# Side-chain substitutions in a nanobody against an acyl carrier protein

The starting design is a 121-residue nanobody (VHH) modelled against an acyl carrier protein from Microbacteriaceae. All structures and binding effects described here come from computation, and none has been measured in the laboratory.

Target sequence: MSESITSESAAAVSESPVALWLIDRIRFYDQVDAETITLDAPLTDLGLDSIYVLTLCGDIEDTYGLAIDPTFFADYATLGELADGLSARIDGK

Starting nanobody: QVQLQESGGGLVQAGGSLRLSCAASGRTSSISISGWFRQAPGKEREFVAAITRSGRYTNYADSVKGRFTISRDNAKNTVYLQMNSLKPEDTAVYYCAAFIFIPGGKREEYWGQGTQVTVSS

Modelled complex:
């Protein structure tokens, strides 16, 4: 049942490949329960300590060719806002 | 598997500088991220700074930004923490840490024995 409204709404709202990729990466780090990883989740709730933030920076560069330092994440409150910001950086080339 | 040895700690006046070194041995090519943590008496160990193996990305605790710089020399398997503008609040045992990431998101953590930094006012 975890996928009823949140999954369907997230999938419909987050057809962005970046949002899906971020959710998958944070799930892969395995620091929080998978059902808590939603676009409305606060970034502070996602198990991204100071070390996993650096890991994510590396993963972003490997995947999208975009150099992001850790201060980038401070501008966003939720995973969805981060996904939108990252998408804009990728698209704004 | 990974052994870490800190050096460079000591007593310094407020406003002064110290440079810590952390020499790594063992499976050093597997280290993904290196970092520094510190623990003051009666407090929990807290993050200070971290750097990726390539040196491309760094992260700092807010309390040390602009004053501390982490760097690395991969040829020597050594990570450095340059600490400038030291304050009494920086007094702590400083621990070097190394992190190896494995499938499933888990990480192996290796810790040095610590080096004391004391900042007198």
């Amino acid at each position: 049942m975890s996928e009823s409204i949140t999954s369907e709404s997230a999938a419909a709202v987050s057809e962005s490949p970046v949002a899906l990729w971020l959710i998958d990466r944070i799930r892969f780090y395995d620091q929080v329960d998978a059902e808590t990883i939603t676009l409305d989740a606060p970034l502070t709730d996602l198990g991204l300590d100071s070390i996993y933030v650096l890991t994510l920076c590396g993963d972003i560069e490997d995947t999208y060719g975009l150099a992001i330092d850790p201060t980038f994440f401070a501008d966003y409150a939720t995973l969805g806002e981060l996904a939108d910001g990252l998408s804009a950086r990728i698209d704004g080339k | 598997q990974v052994q870490l040895q800190e050096s460079g700690g000591g007593l310094v006046q407020a406003g002064g500088s110290l440079r810590l070194s952390c020499a790594a041995s063992g499976r050093t090519s597997s280290i993904s991220i290196s970092g520094w943590f510190r623990q003051a008496p009666g407090k929990e160990r807290e993050f200070v700074a971290a750097i990726t193996r390539s040196g491309r990305y760094t992260n700092y605790a807010d309390s040390v930004k602009g004053r501390f710089t982490i760097s690395r020399d991969n040829a020597k398997n050594t990570v450095y923490l340059q600490m400038n503008s030291l304050k009494p609040e920086d007094t702590a045992v400083y621990y070097c840490a190394a992190f190896i990431f494995i499938p499933g998101g888990k990480r192996e953590e290796y810790w040095g024995q610590g080096t004391q930094v004391t900042v007198s006012s």

Numbering is sequential along each chain, with no antibody scheme applied. Residues belong to the binder unless marked as the target's.

The nanobody sits on a largely helical surface. I33 in CDR1 and F99 and F101 in CDR3 cover target I51, Y52, L54 and T55, while framework F47 rests on target S50. In CDR2, R56 and Y57 engage target E61, and N59 hydrogen-bonds to the backbone of target S50. R107 in CDR3 forms a salt bridge with target D49.

Each candidate is built on, and compared with, the baseline: the best design so far.

## A50R and G104R

With A50R and G104R, predicted binding goes down. A50 in CDR2 grazes target I51 and L54, and G104 in CDR3 grazes target F28 and D30. The candidate cannot be placed reliably, so the cause is uncertain, although a long, charged arginine may fit poorly beside the hydrophobic pair.

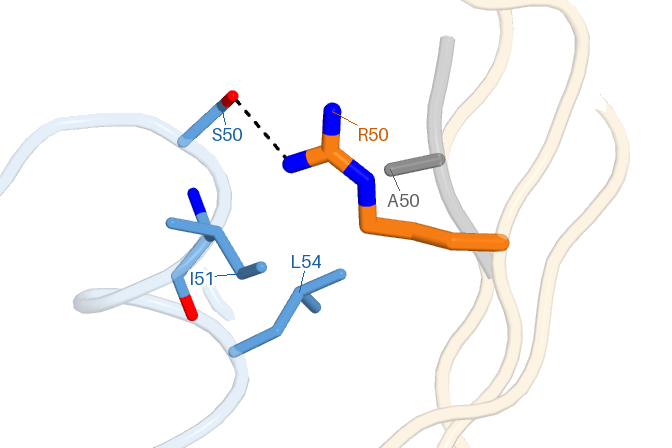
A50R near target S50, I51 and L54, with the old side chain gray, the new one orange and target residues blue. Each close-up shows one of several predicted models, with close polar atoms joined by dashes; a bond that most other predictions lack is treated as absent in the text.

## I33Q, R56W, N59Y and R107G

I33Q, R56W, N59Y and R107G leave predicted binding below the baseline. They replace a hydrophobic contact with target I51 and L54, the salt bridges to target E61 and D49, and the hydrogen bond to target S50. No dependable pose emerges to separate their effects.

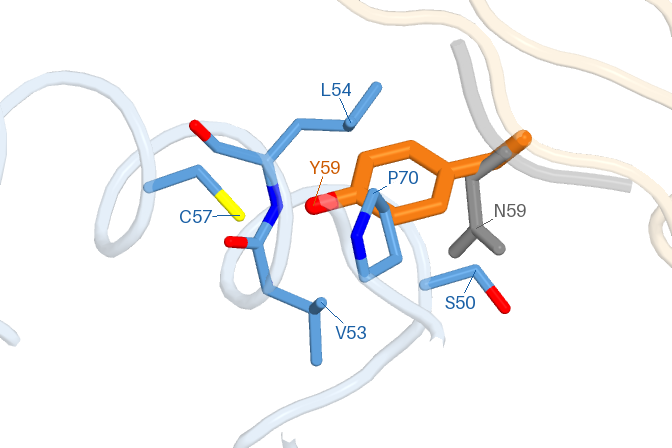
N59Y, overlaid on the baseline pose, near target S50, L54 and P70.

## F99L and G105I

The effect of F99L and G105I is to reduce predicted binding. In CDR3, the first shrinks the side chain on target I51, and the second adds bulk near target F28, Y29, D30 and Y52. Either could disturb the fit, but the pose is too uncertain to tell.

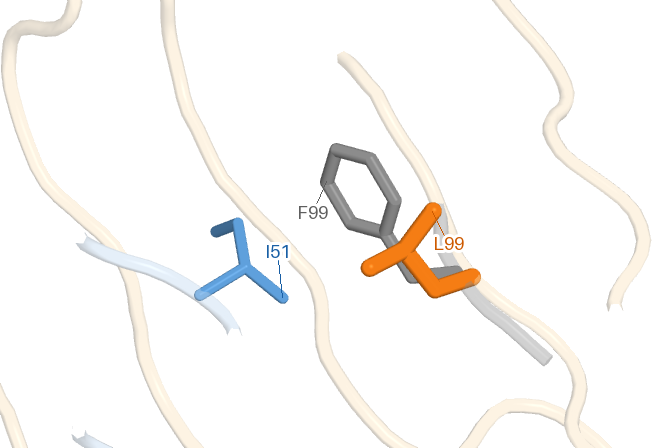
F99L, overlaid on the baseline pose, beside target I51.

## K106R

With K106R, predicted binding stays about level. Lysine and arginine at this CDR3 position both carry a positive charge and only brush target Y52. The baseline keeps K106.

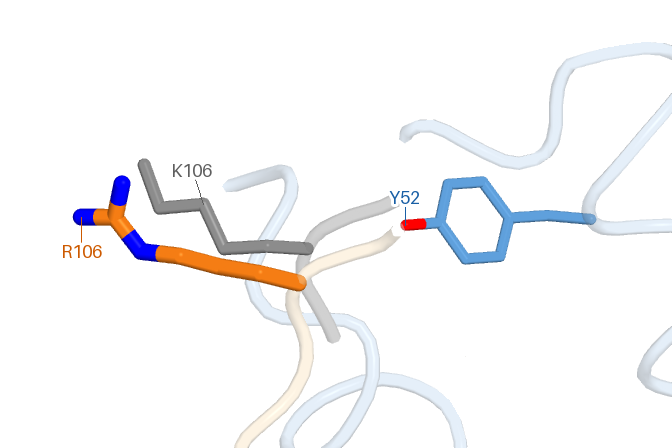
K106R beside target Y52.

## T52Y

T52Y puts predicted binding far above the baseline. The CDR2 threonine hardly reaches target L54, whereas tyrosine lies against target G58. Glycine has no side chain, so it probably leaves room on the helix for a flat ring. This candidate becomes the baseline.

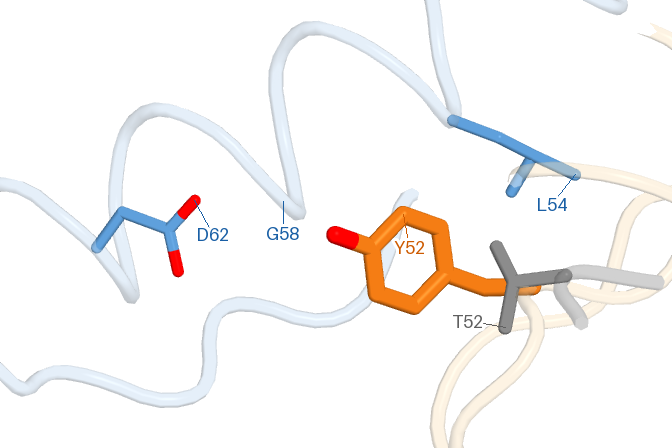
T52Y near target L54, G58 and D62.

## Y57V and R107K

Together, Y57V and R107K raise predicted binding. Y57 spans target C57, E61, A67, I68 and P70 and hydrogen-bonds to target E61. The compact valine instead sits on target L54, C57 and A67. K107 gives up arginine's salt bridge to target D49 and its packing on target I51 and Y52, keeping only a light touch on the latter.

Nearby, R56 leaves target A67, S54 gains a hydrogen bond to target E61, and binder Y52 now contacts and hydrogen-bonds to target D62. The smaller valine may let CDR2 settle closer, but neither substitution is isolated. Both are carried forward.

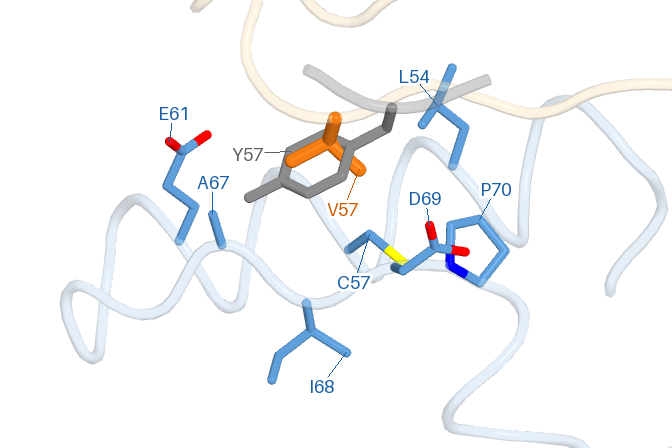
Y57V near target L54, C57, E61 and A67.

## R53Y and N59R

With R53Y and N59R, predicted binding falls sharply. Tyrosine cannot reproduce the salt bridge from R53 to target D62. Arginine is much longer than N59, which fits against target P70 and the backbone of target S50. Both are plausible costs, though no reliable pose supports either explanation.

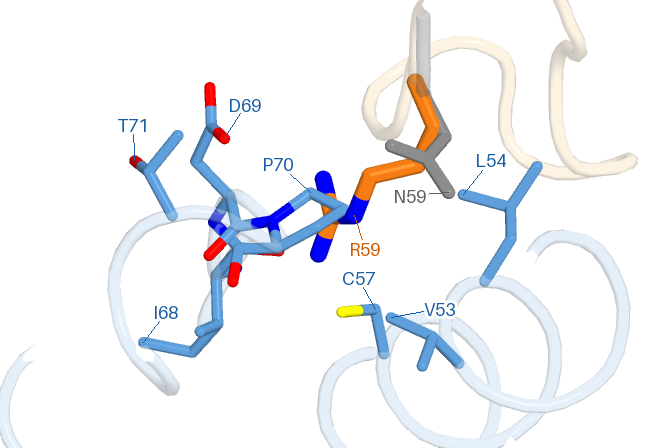
N59R, overlaid on the baseline pose, near target L54, D69 and P70.

## Y52T, R53S, V57Y and G104S

Y52T, R53S, V57Y and G104S leave predicted binding far below the baseline. T52 keeps target L54 but loses target G58 and D62, and S53 drops the salt bridge to target D62. Y57 regains its hydrogen bond to target E61 while S54 loses its own, and F47 leaves target I51. S104, like glycine, only skims target F28. The broad contact of Y57 apparently cannot offset these losses.

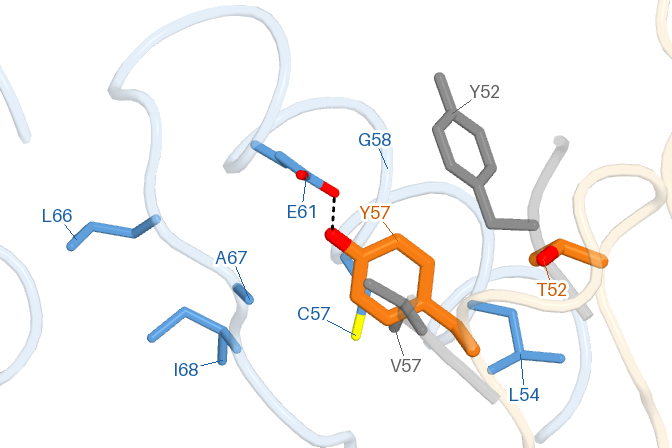
V57Y and Y52T near target L54, C57, G58 and E61.

## A50G, Y52L, F99I and F101V

The combined effect of A50G, Y52L, F99I and F101V is to lower predicted binding. L52 covers target L54, C57 and G58 but has no hydroxyl for target D62, and the R53 salt bridge also disappears. V57 shifts from target L54 to P70. I99 retains target I51, V101 retains target T55 but not Y52, and G50 remains marginal. Hydrophobic contact alone seems an incomplete replacement for the tyrosine at 52.

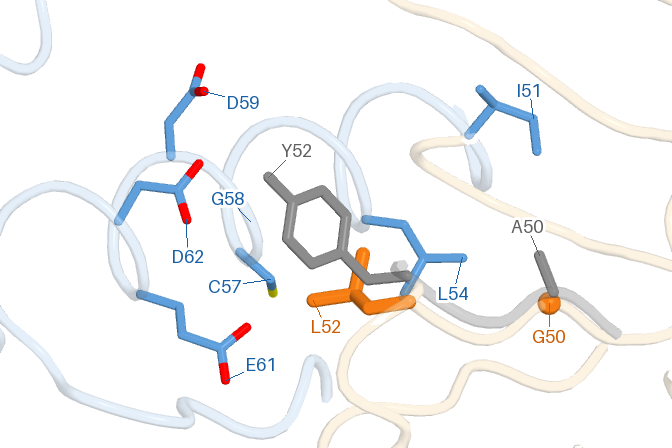
Y52L and A50G near target I51, L54, G58 and D62.

## R56K, T58G, N59D and P103N

With R56K, T58G, N59D and P103N, predicted binding drops steeply. K56 loses the salt bridge to target E61. D59 rests on target L54 and P70 but lacks asparagine's side-chain hydrogen-bond donor, and the bond to target S50 is lost. Positions 58 and 103 remain peripheral.

Binder Y52 redirects its hydrogen bond to the backbone of target L54, and both it and R53 release target D62. This wider loss of polar contacts may explain the drop.

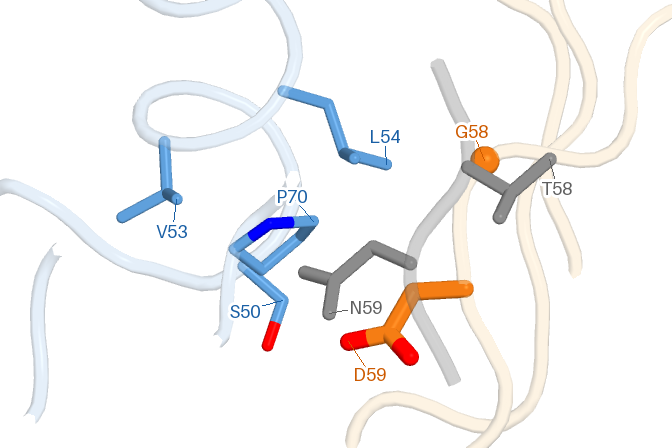
N59D and T58G near target S50, L54 and P70.

## R56Y

R56Y alone puts predicted binding below the baseline. The salt bridge to target E61 gives way to a glancing contact, suggesting that a positive side chain suits this acidic spot better than a neutral ring.

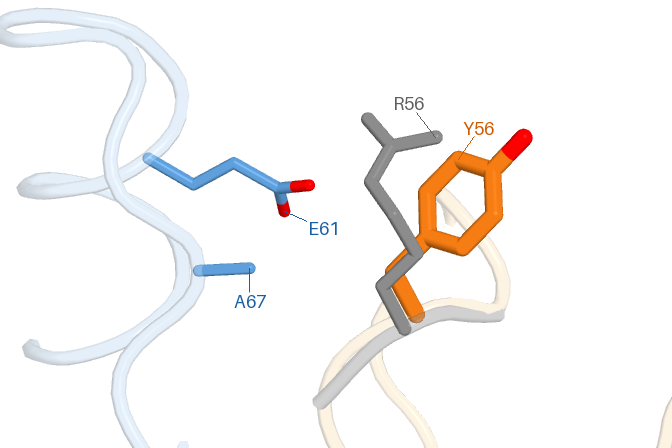
R56Y near target E61 and A67.

## N59A, F99Y, F101Y and G104P

N59A, F99Y, F101Y and G104P greatly reduce predicted binding. A59 keeps target P70 but loses the hydrogen bond to target S50. Both tyrosines preserve the phenylalanine contacts, and Y101 adds a hydrogen bond to target T55. P104 still only skims target F28. The lost bond or a stiffer CDR3 may contribute, but the contacts do not fully explain so large a change.

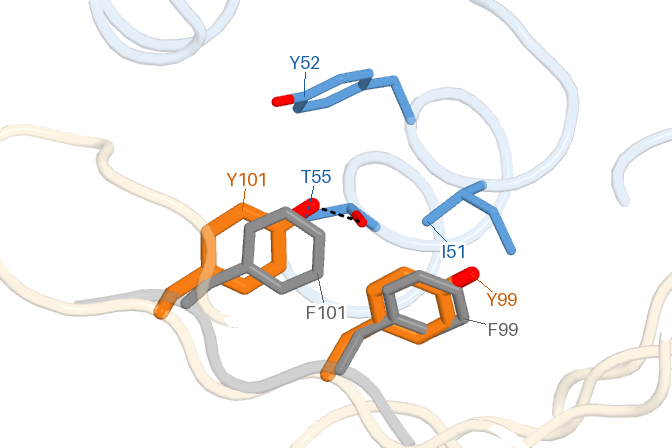
F101Y and F99Y near target I51, Y52 and T55.

## Y52T, V57Y, F101G and K107R

With Y52T, V57Y, F101G and K107R, predicted binding goes far down. Positions 52, 57 and 107 revert to their starting residues, and glycine removes the ring that lies on target Y52 and T55. The candidate has no trustworthy pose, but the result is consistent with undoing the earlier gains.

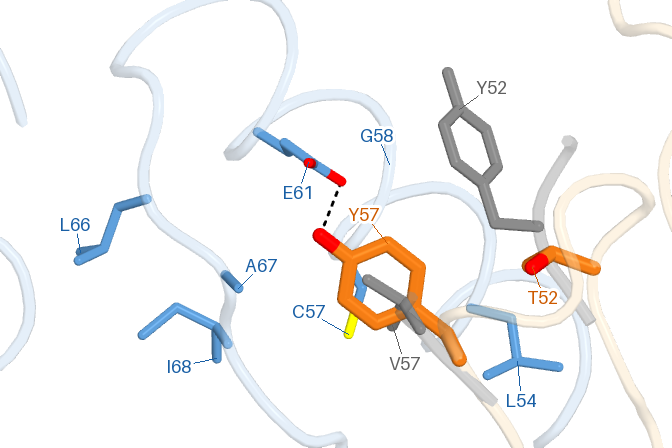
V57Y and Y52T near target C57, G58, E61 and A67.

## Y52T, V57Y, F101I and I102L

Y52T, V57Y, F101I and I102L leave predicted binding far under the baseline. Position 101 stays hydrophobic, and the change at 102, at the edge near target F28, is conservative. The pose is again unresolved. The recurring CDR2 reversions, which remove the ring on target G58 and D62, are the likeliest cause.

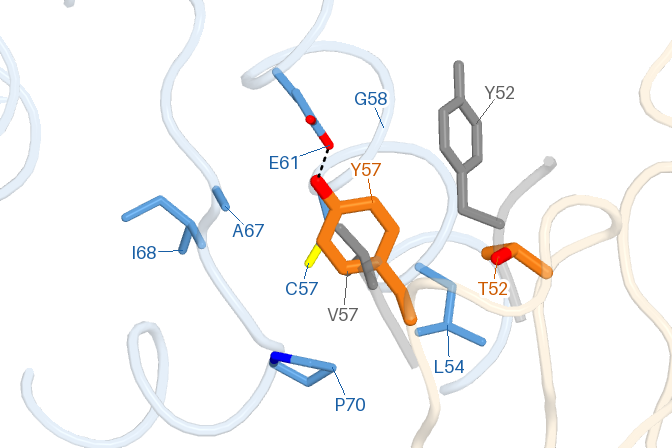
V57Y and Y52T near target L54, G58, I68 and P70.

## I33V, Y52R, R53P and R56S

The effect of I33V, Y52R, R53P and R56S is a large loss of predicted binding. V33 holds target I51 and L54 but no longer reaches target T55. R52 lies on target L54 and G58 without engaging target D62, despite its charge. P53 and S56 make no lasting contact, S54 loses target E61, and V57 loses target A67. CDR2 thus gives up its hold on the acidic pair, probably the main cost.

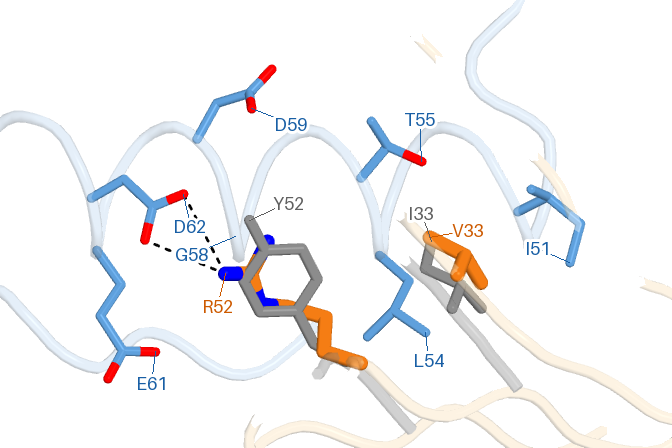
Y52R and I33V near target I51, L54, G58 and D62.

## I33K, S54K, V57L and F101W

With I33K, S54K, V57L and F101W, predicted binding declines steeply. K33 brings charge to the site facing target I51 and L54, K54 replaces the serine bonded to target E61, and positions 57 and 101 grow. Crowding or buried charge is possible, but the complex is too uncertain to show either.

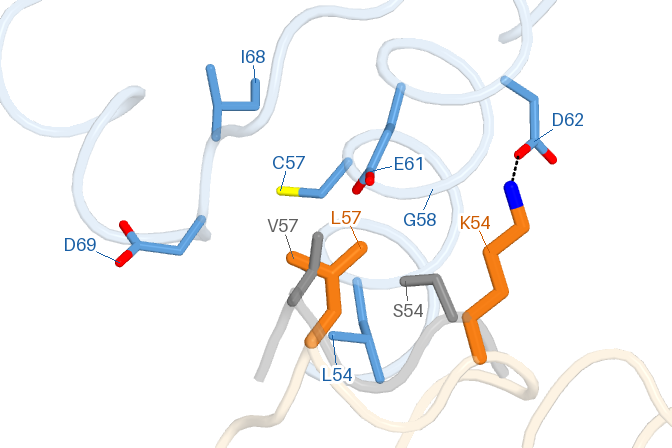
V57L and S54K near target L54, C57, E61 and D62.

## R56K, F101P, I102L and G104N

R56K, F101P, I102L and G104N put predicted binding above the baseline. K56 loses the salt bridge but stays positive, lightly touching target E61, A67 and D69. P101 gives up target Y52 and T55, L102 makes no persistent contact, and N104 brushes target F28 and D30.

The gains lie elsewhere in CDR3: the G105 backbone hydrogen-bonds to target Y52, and K107 settles against target I51 and T55. Proline may help reshape the loop, though no substitution is isolated. All four are carried forward.

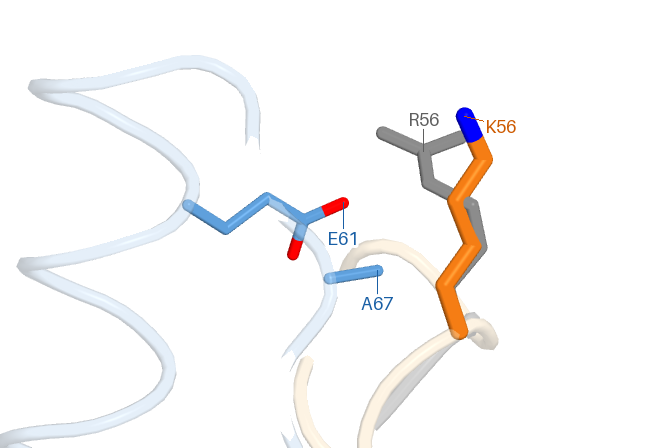
R56K near target E61 and A67.

## N104K

N104K reduces predicted binding. Like asparagine, lysine only grazes target F28 and D30, but K106 loses its salt bridge to target D30 and N59 loses contact with target L54. The cost appears indirect, perhaps because neighbouring positive charges disturb the loop. The baseline keeps N104.

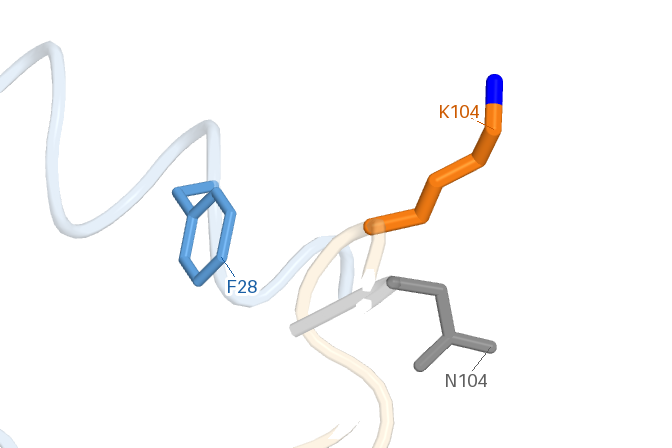
N104K beside target F28.

## The resulting design and what the target favors

The best design carries T52Y, R56K, Y57V, F101P, I102L, G104N and R107K. It has a confidently modelled interface and far better predicted binding than the start.

Final nanobody: QVQLQESGGGLVQAGGSLRLSCAASGRTSSISISGWFRQAPGKEREFVAAIYRSGKVTNYADSVKGRFTISRDNAKNTVYLQMNSLKPEDTAVYYCAAFIPLPNGKKEEYWGQGTQVTVSS

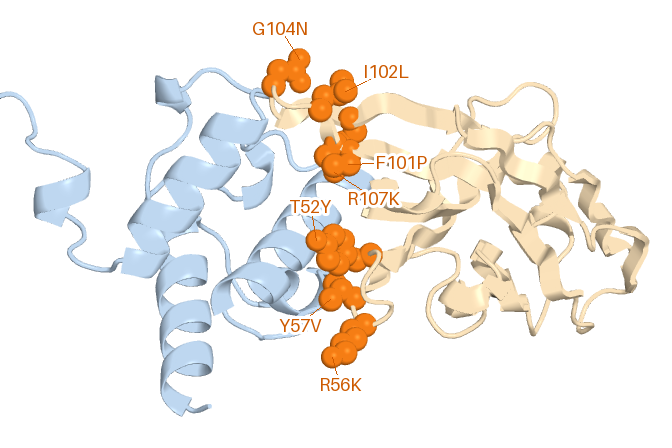
The final complex, with the target pale blue, the binder pale orange and side chains that differ from the start as orange spheres.

The predictions favor nonpolar cover for target I51 and L54, supplied by I33, F37, F47, V57 and F99. The clearest single gain is tyrosine at 52, whose ring covers target G58 and whose hydroxyl can reach target D62. Around it, they favor arginine at 53 for target D62, serine at 54 for target E61, and a positive residue at 56, where a salt bridge is not essential.

A compact valine suits 57, and asparagine at 59 bonds to the backbone of target S50, while the T58 backbone bonds to target D69. In CDR3, loop shape appears to matter more than a ring at 101. The favored arrangement places the G105 backbone on target Y52, K106 on target D30, and K107 along target I51 and T55.

The predictions disfavor tyrosine at 56 and lysine at 104, each tested alone. Less directly, from combined substitutions, they argue against placing charge beside target I51 and L54, enlarging 57, replacing N59, or giving up the contacts of binder Y52 and R53 with target D62.